Client: What surface of the target does the binder cover?

Consultant: It covers a largely hydrophobic face of a beta sheet and its neighbouring loops, with acidic residues around the rim. The target is an expression activator-related protein from Gammaproteobacteria, possibly one domain of it. The 64-residue minibinder lays two helices across this face. Every structure and binding effect here is computed, not measured.

Client: These are the sequences.

Target: MFELLYTSVSPEGLTENGLLEIQLEAQKHNASIGVTGMLVYYDREIMQILEGDQETVETLYESICHDERHTLVEVFYSGEIKQRAFSDWSMEVVVLDEGKVKKYLYNDRELGIENPLHNIMKTNPNRGKKTFLSLRDTYY

Starting binder: QSRLTPEQREMMRLLRRVRAQARTQYFAAVARGDSSEETRREIRRLERHIRILDKFLRPFEALE

Predicted starting complex, target first:
């Protein structure tokens, strides 16, 4: 098992929707290749940990270096580990703002990768019209 | 009381470990006492890494 911690910069910044798109793309891709991890976004800067097979993680990192959504990609640490620290997460995203921690993150269950109710809840405009729990936010 | 998730605590542990390694390498580079361009670049890189790690750790530590 291998870990890789890197930092990068998004010069134009990322919106909440932009971060959610990155999370959904990473969760789907990383699950398919056995990678877990966490991404932290703060003031146009990114810090991400990747866990997986060494060749897989190194190959993924090379692809990350060519992603046009960020620049100044630099490894802080990489090495072997005995066990994953983020084994339940294809990718968790955490957003920091003015020294506060905000979680825009959903784990795989919360993002509805196999859960359509989560997607309905995410897109529900929620004008306070929800009336019955079994349909929990199904009215949008 | 701590308001961090277990995963956020694992990130803190990771960042603290990497910062400790960077600090150790920084002091070793300074202790060599040479003024080579290679050593100066290493010191500047390590200082930058420590600053970035401190920046990311601060919000987590406020919730610890």
């Amino acid at each position: 098992m291998f870990e890789l911690l890197y930092t990068s910069v998004s010069p134009e910044g990322l919106t909440e929707n932009g971060l959610l798109e990155i999370q959904l793309e990473a969760q789907k891709h990383n699950a398919s290749i056995g990678v877990t991890g966490m991404l932290v976004y703060y003031d146009r800067e990114i810090m991400q940990i990747l866990e997986g097979d060494q060749e897989t993680v190194e190959t993924l990192y090379e692809s990350i270096c060519h992603d046009e959504r960020h620049t100044l990609v630099e490894v802080f640490y990489s090495g072997e580990i005995k066990q994953r620290a983020f084994s339940d997460w294809s990718m968790e995203v955490v957003v920091l703002d003015e020294g506060k921690v905000k979680k825009y993150l959903y784990n795989d269950r919360e993002l509805g990768i196999e859960n359509p109710l989560h997607n309905i809840m995410k897109t529900n405009p929620n004008r306070g019209k929800k009336t019955f729990l079994s349909l929990r936010d199904t009215y949008y | 009381q701590s308001r961090l998730t277990p995963e956020q605590r694992e990130m803190m542990r990771l960042l603290r470990r990497v910062r400790a390694q960077a600090r150790t390498q920084y002091f070793a580079a300074v202790a060599r006492g040479d003024s080579s361009e290679e050593t100066r670049r290493e010191i500047r890189r390590l200082e930058r890494h420590i600053r970035i790690l401190d920046k990311f750790l601060r919000p987590f530590e406020a919730l610890e």

Each step makes replacements in the incumbent, the best binder so far. What happens with E7R+L53F?

Consultant: Binder Glu7 rests on target Phe86 and Trp89, hydrogen bonding to the latter, and Leu53 rests on target Phe76. The pair is predicted to bind far worse. No reliable pose emerges, so contacts cannot show which replacement is responsible.

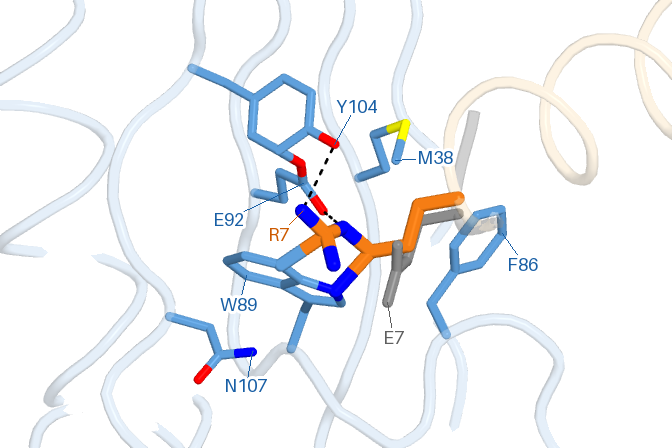
E7R near target Phe86, Trp89 and Glu92, with the old side chain gray, the new one orange and target residues blue. Throughout, dashed lines are the polar contacts of just the one model drawn; the discussion ignores those that don't recur across predictions.

Client: And F56M+L63I?

Consultant: Binder Phe56 sits centrally against target Val40, Tyr42, Glu45, Ile46 and Met47, while Leu63 meets target Val101. Predicted affinity drops sharply. Met56 loses Val40 and Ile46, and Ile63 only grazes Val101. A flexible chain probably fills this site less well than a broad ring, though both replacements lose packing.

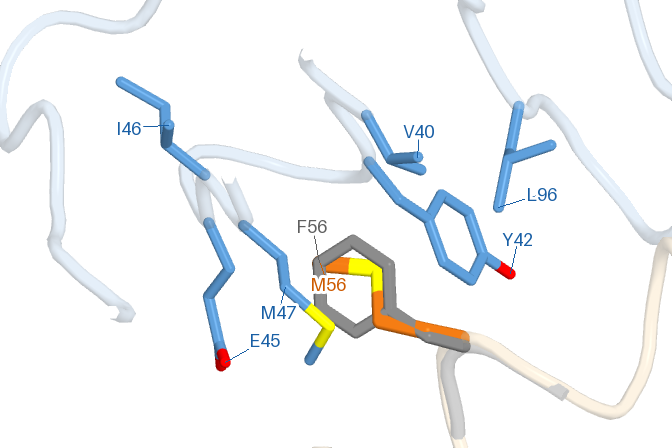
F56M among target Val40, Tyr42, Ile46 and Met47.

Client: What about Q8K+E10I, in the first helix?

Consultant: Binder Gln8 skims target Met38, Glu92, Val94 and Val101, and Glu10 lies on target Ala85 and Phe86. Predicted binding is reduced. Lys8 gains a salt bridge to Glu92 and packs against both valines, while Ile10 keeps the old partners. However, binder Phe60 loses Val101, which may offset those gains.

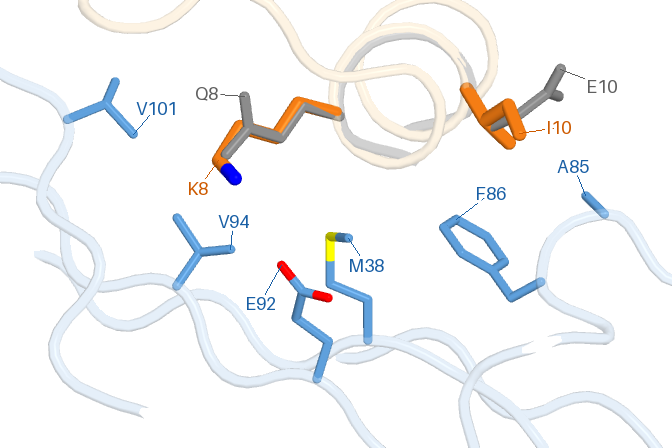
Q8K+E10I near target Ala85, Phe86, Glu92, Val94 and Val101.

Client: How does T5S+H49M fare?

Consultant: Binder Thr5, in a loop, hardly reaches target Glu92. His49 hydrogen bonds to target Glu74 and packs against it and Phe76. This variant is predicted to bind better and becomes the incumbent. Ser5 stays peripheral, and Met49 keeps only Phe76. Binder Arg45 now forms a salt bridge with Glu74, and Phe60 gains target Val94. Methionine may suit the aromatic ring while freeing the acid for arginine, but its contribution is not isolated.

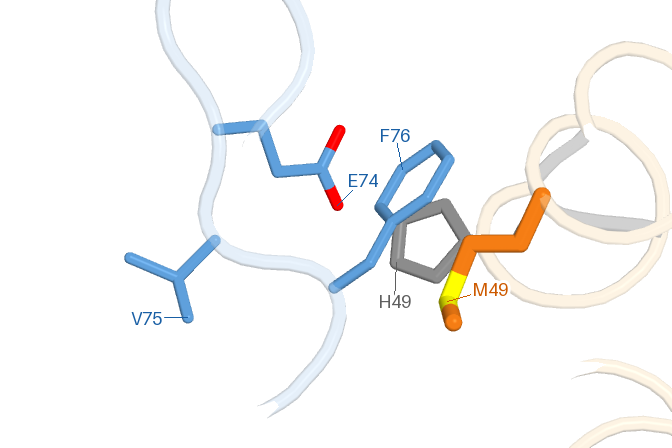
H49M beside target Glu74, Val75 and Phe76.

Client: What does R48F+M49F do to that design?

Consultant: Binder Arg48 pairs with target Glu74, and Met49 leans on target Phe76. The result is expected to be a much weaker binder, with no dependable pose. Losing a charge partner and crowding in two rings are both plausible causes.

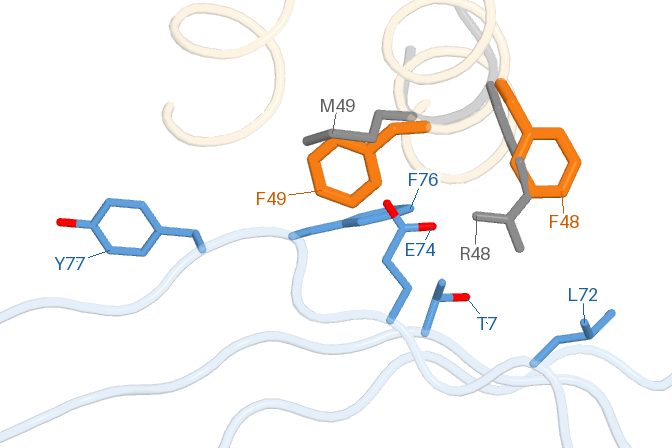
R48F+M49F, overlaid on the incumbent's pose, near target Glu74 and Phe76.

Client: And R45T+F60W?

Consultant: Binder Arg45 holds target Glu74 and hydrogen bonds to the Val75 backbone. Phe60 covers target Val40, Val94, Leu96 and Val101. Predicted affinity is lower. Thr45 scarcely reaches Glu74, and Trp60 keeps only Val40 and Leu96, suggesting that a larger ring need not fit this patch better.

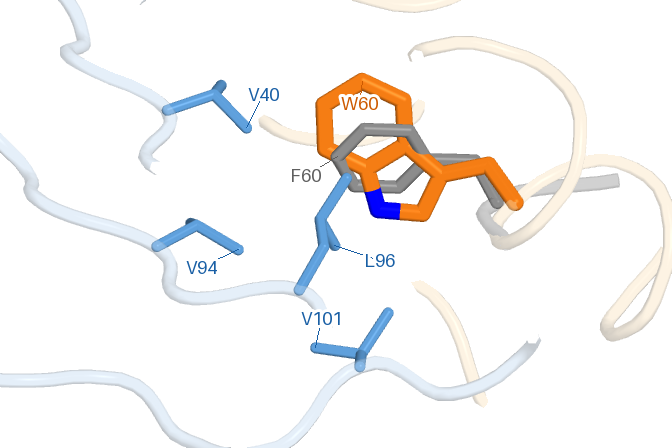
F60W against target Val40, Val94, Leu96 and Val101.

Client: What about Q8N+R45F?

Consultant: Binder Gln8 brushes the area around target Met38 and Val94, while Arg45 makes its polar links to target Glu74 and Val75. Predicted binding is greatly reduced. Asn8 remains marginal, and Phe45 lies against Glu74 and target Phe76. A ring cannot replace the salt bridge, which probably accounts for part of the loss.

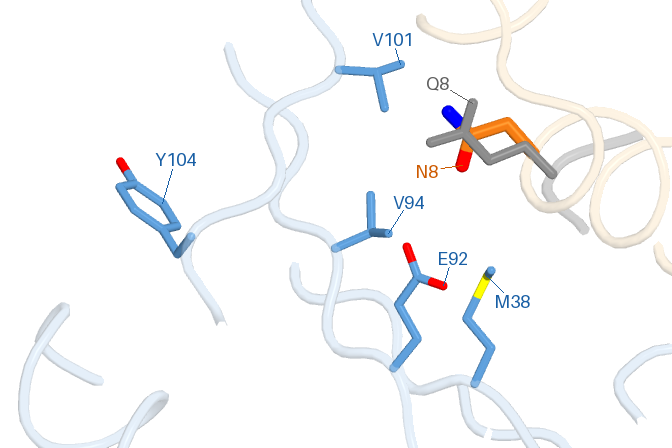
Q8N near target Met38, Val94 and Val101.

Client: How about S5T+F56R?

Consultant: Binder Ser5 just grazes target Glu92, whereas Phe56 fills the site around target Val40 and Met47. The variant is predicted to bind much worse, and its placement is uncertain. Thr5 merely restores the starting residue, so a charge forced into hydrophobic surroundings at 56 is the likelier cause.

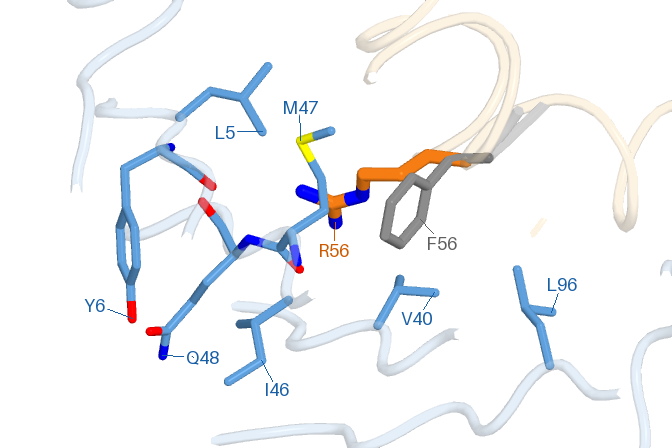
F56R, overlaid on the incumbent's pose, near target Val40, Ile46 and Met47.

Client: And K55L+F56L?

Consultant: Binder Lys55 lies along target Tyr42 and pairs with Glu45, next to Phe56 in its central site. Predicted affinity decreases steeply. The binder adopts a different pose, with Leu55 on target Leu96 and Gly99 and Leu56 making only glancing contacts. The charge and ring together may hold this helix in register.

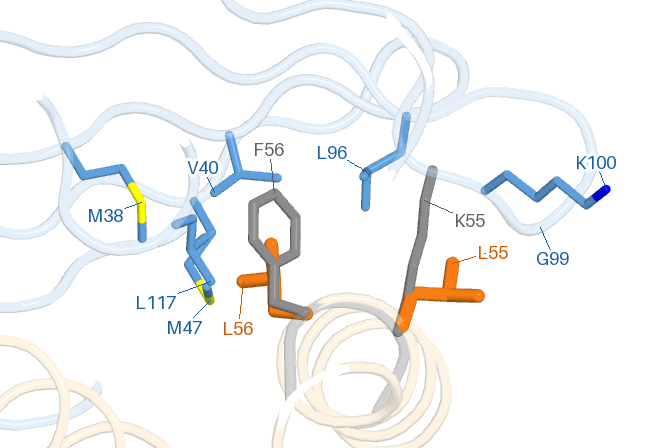
K55L+F56L, with the old binder overlaid on the new pose, near target Val40, Met47, Leu96 and Gly99.

Client: What comes of E7W+F60I?

Consultant: Binder Glu7 touches target Phe86 and Trp89, close to the like charges of Asp88 and Glu92. Phe60 covers the patch around target Val94. This is expected to be a weaker binder. Trp7 spreads over target Met38, Trp89, Val94, Val101 and Tyr104, hydrogen bonding to the tyrosine, but Ile60 has no lasting contact. That loss may outweigh the new packing.

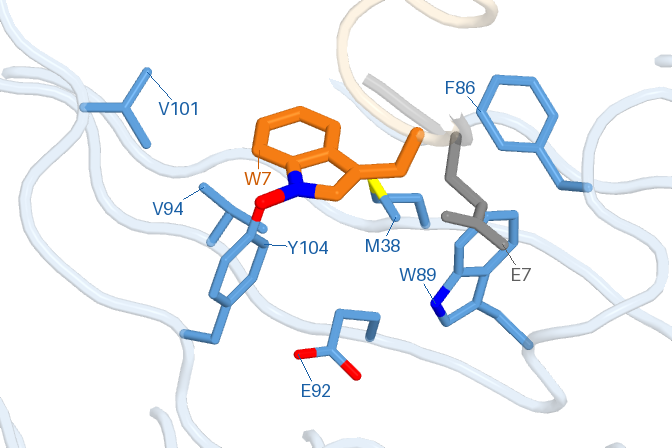
E7W among target Met38, Trp89, Val94, Val101 and Tyr104.

Client: And S5R+I52R?

Consultant: Binder Ser5 is at the fringe by target Glu92, and Ile52 packs against target Phe76. Predicted binding is essentially unchanged, so the incumbent stays. Arg5 grazes target Glu110. Arg52 keeps Phe76, hydrogen bonds to target Thr7 and the Ser8 backbone, and pairs with Glu45. Losses elsewhere, including binder Leu14's contact with target Leu5, may cancel these gains.

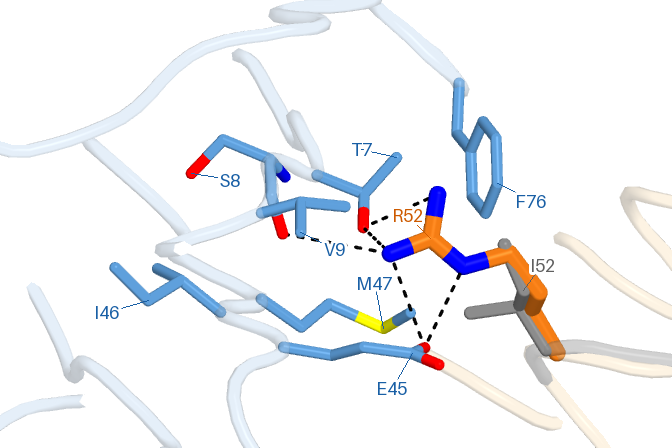
I52R near target Thr7, Ser8, Glu45 and Phe76.

Client: What about M49W+K55G?

Consultant: Binder Met49 rests on target Phe76, and Lys55 engages target Tyr42 and Glu45. Predicted affinity is far lower, with no convincing pose. Tryptophan may be too bulky, while glycine removes a salt bridge and tends to destabilize helices.

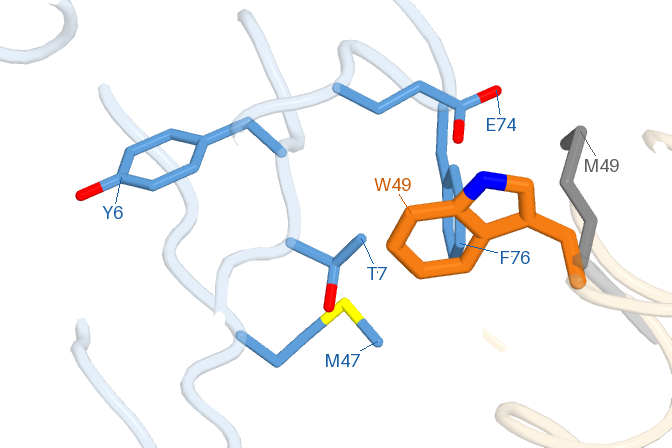
M49W, overlaid on the incumbent's pose, near target Glu74 and Phe76.

Client: How does V18I+R45F compare?

Consultant: Binder Val18 nestles against target Leu5, Phe76 and Tyr77, and Arg45 holds target Glu74 and Val75. The pair is predicted to bind worse. Ile18 loses Phe76 despite being larger, and Phe45 again trades polar links for packing on Glu74 and Phe76. The recurring decline suggests that 45 favors a positive charge.

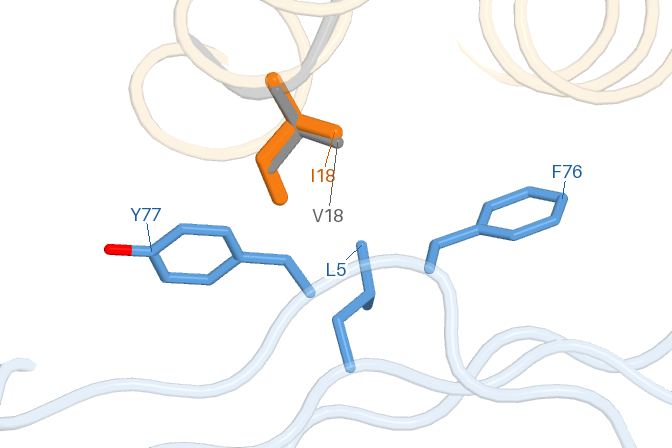
V18I against target Leu5, Phe76 and Tyr77.

Client: And E10L+F60K?

Consultant: Binder Glu10 lies on target Ala85 and Phe86, and Phe60 on the target's cluster of valines and Leu96. Predicted binding is severely reduced, and no pose is trustworthy. Lysine likely suits that nonpolar cluster poorly, although Leu10 could contribute.

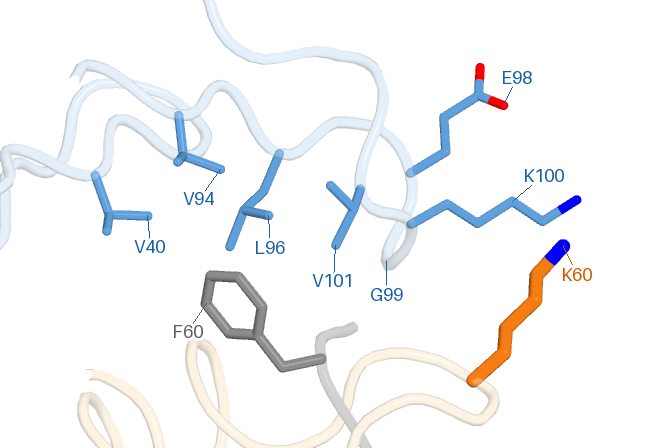
F60K, overlaid on the incumbent's pose, near target Val40, Val94, Leu96 and Val101.

Client: What happens with E7M+R48K?

Consultant: Binder Glu7 contacts target Phe86 and hydrogen bonds to Trp89, while Arg48 pairs with target Glu74. Predicted affinity stays about level, and neither replacement is kept. Met7 packs against target Met38, Trp89 and Glu92, and Lys48 preserves the salt bridge. Packing apparently can stand in for the hydrogen bond at 7.

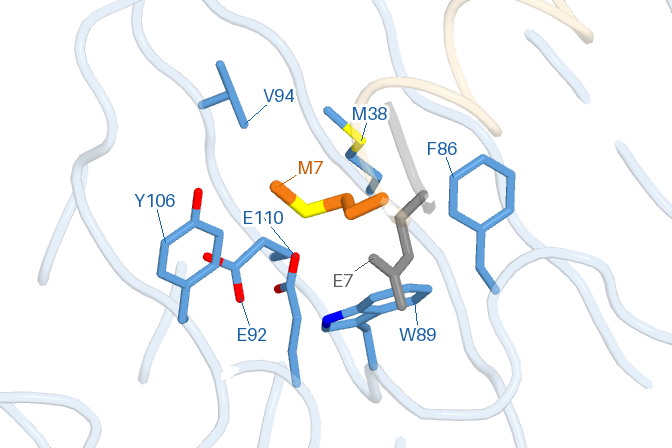
E7M near target Met38, Trp89 and Glu92.

Client: And M11F+Q21M?

Consultant: Binder Met11 touches target Met38 and Ile49, while Gln21 only brushes target Tyr77. Predicted affinity increases, making this the incumbent. Phe11 keeps both partners and adds target Val40, Met47 and Phe86, and Met21 settles on Tyr77. Fuller coverage of hydrophobic surface probably explains the gain, which belongs to the pair.

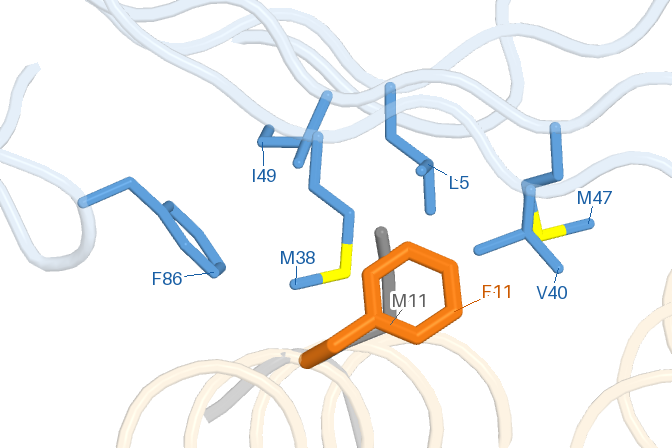
M11F among target Met38, Val40, Met47, Ile49 and Phe86.

Client: What does E7N+Q8L do from there?

Consultant: Binder Glu7 still sits on target Phe86 and Trp89, and Gln8 skims target Met38, Glu92 and Val94. The variant is expected to be a far weaker binder. Asn7 hydrogen bonds to Glu92 but loses Trp89, and Leu8 packs against Met38 and target Tyr104. Binder Pro59 loses target Leu96 and Phe60 loses Val40 and Val94, so the second helix may be seated less well.

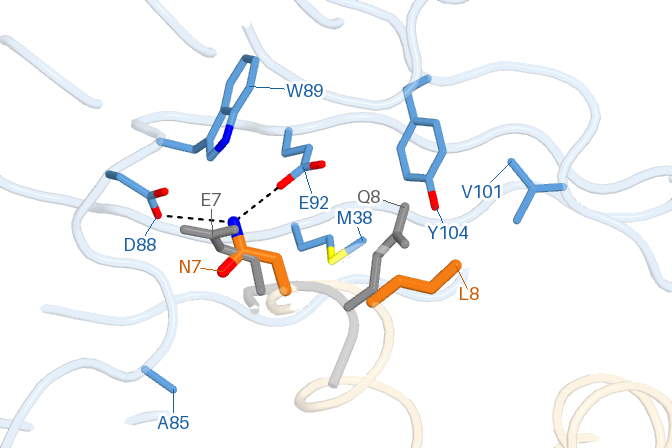
E7N+Q8L near target Met38, Trp89, Glu92 and Tyr104.

Client: How about L15I+K55Q?

Consultant: Binder Leu15 packs against target Leu5 and Met47. Lys55 lies on target Tyr42 and pairs with Asp43 and Glu45. Predicted affinity decreases markedly. Ile15 keeps both partners, while Gln55 keeps Tyr42 but loses the salt bridges. The missing charge is the likelier cause, though isoleucine's branching could also matter.

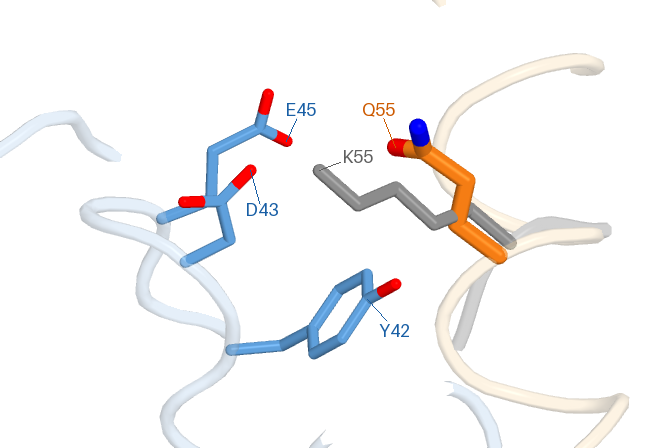
K55Q beside target Tyr42, Asp43 and Glu45.

Client: And R51L+F56L?

Consultant: Binder Arg51 has no consistent target contact, while Phe56 occupies the site between target Val40, Tyr42 and Met47. This pair is predicted to bind far worse. The pose changes, with Leu56 on Val40 and target Leu96, and Leu51 grazing Tyr42. Both variants carrying Leu56 shift, suggesting that the ring helps position the binder.

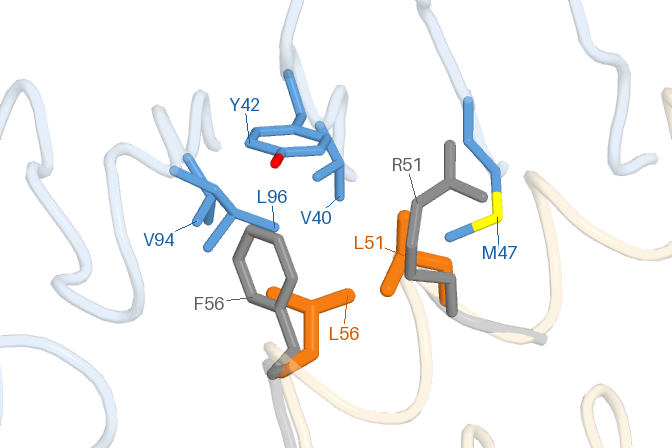
R51L+F56L, with the old binder overlaid on the new pose, near target Val40, Tyr42 and Leu96.

Client: Which design comes out best?

Consultant: The one carrying T5S+H49M and M11F+Q21M. It is predicted to bind far better than the start, with a confidently modelled interface.

Final binder: QSRLSPEQREFMRLLRRVRAMARTQYFAAVARGDSSEETRREIRRLERMIRILDKFLRPFEALE

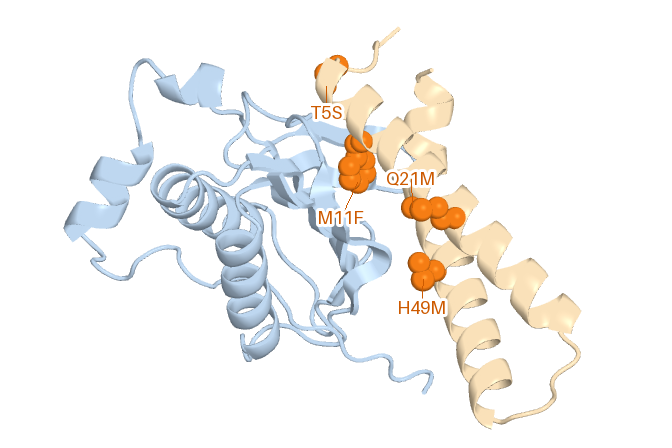
The final complex, with the target pale blue, the binder pale orange and side chains that differ from the start as orange spheres.

Client: So what does this target want from a binder?

Consultant: The predictions favor a hydrophobic centre with positive charges at the rim, though paired replacements leave individual effects uncertain. Phenylalanines at binder positions 11, 56 and 60 cover the sheet around target Val40. Leu14, Leu15 and Val18 cover target Leu5, Met21 meets target Tyr77, and Met49, Ile52 and Leu53 surround target Phe76.

At the rim, they favor binder Arg45 and either arginine or lysine at 48 facing target Glu74, and Lys55 facing target Asp43 and Glu45. Methionine at binder position 7 and arginine at 52 appear tolerated. They disfavor replacing Phe56 or Phe60, removing those positive charges, or putting large aromatic rings at 49. Extra contacts around binder positions 7 and 8 bring no predicted gain in designs where Phe60's packing is lost or weakened.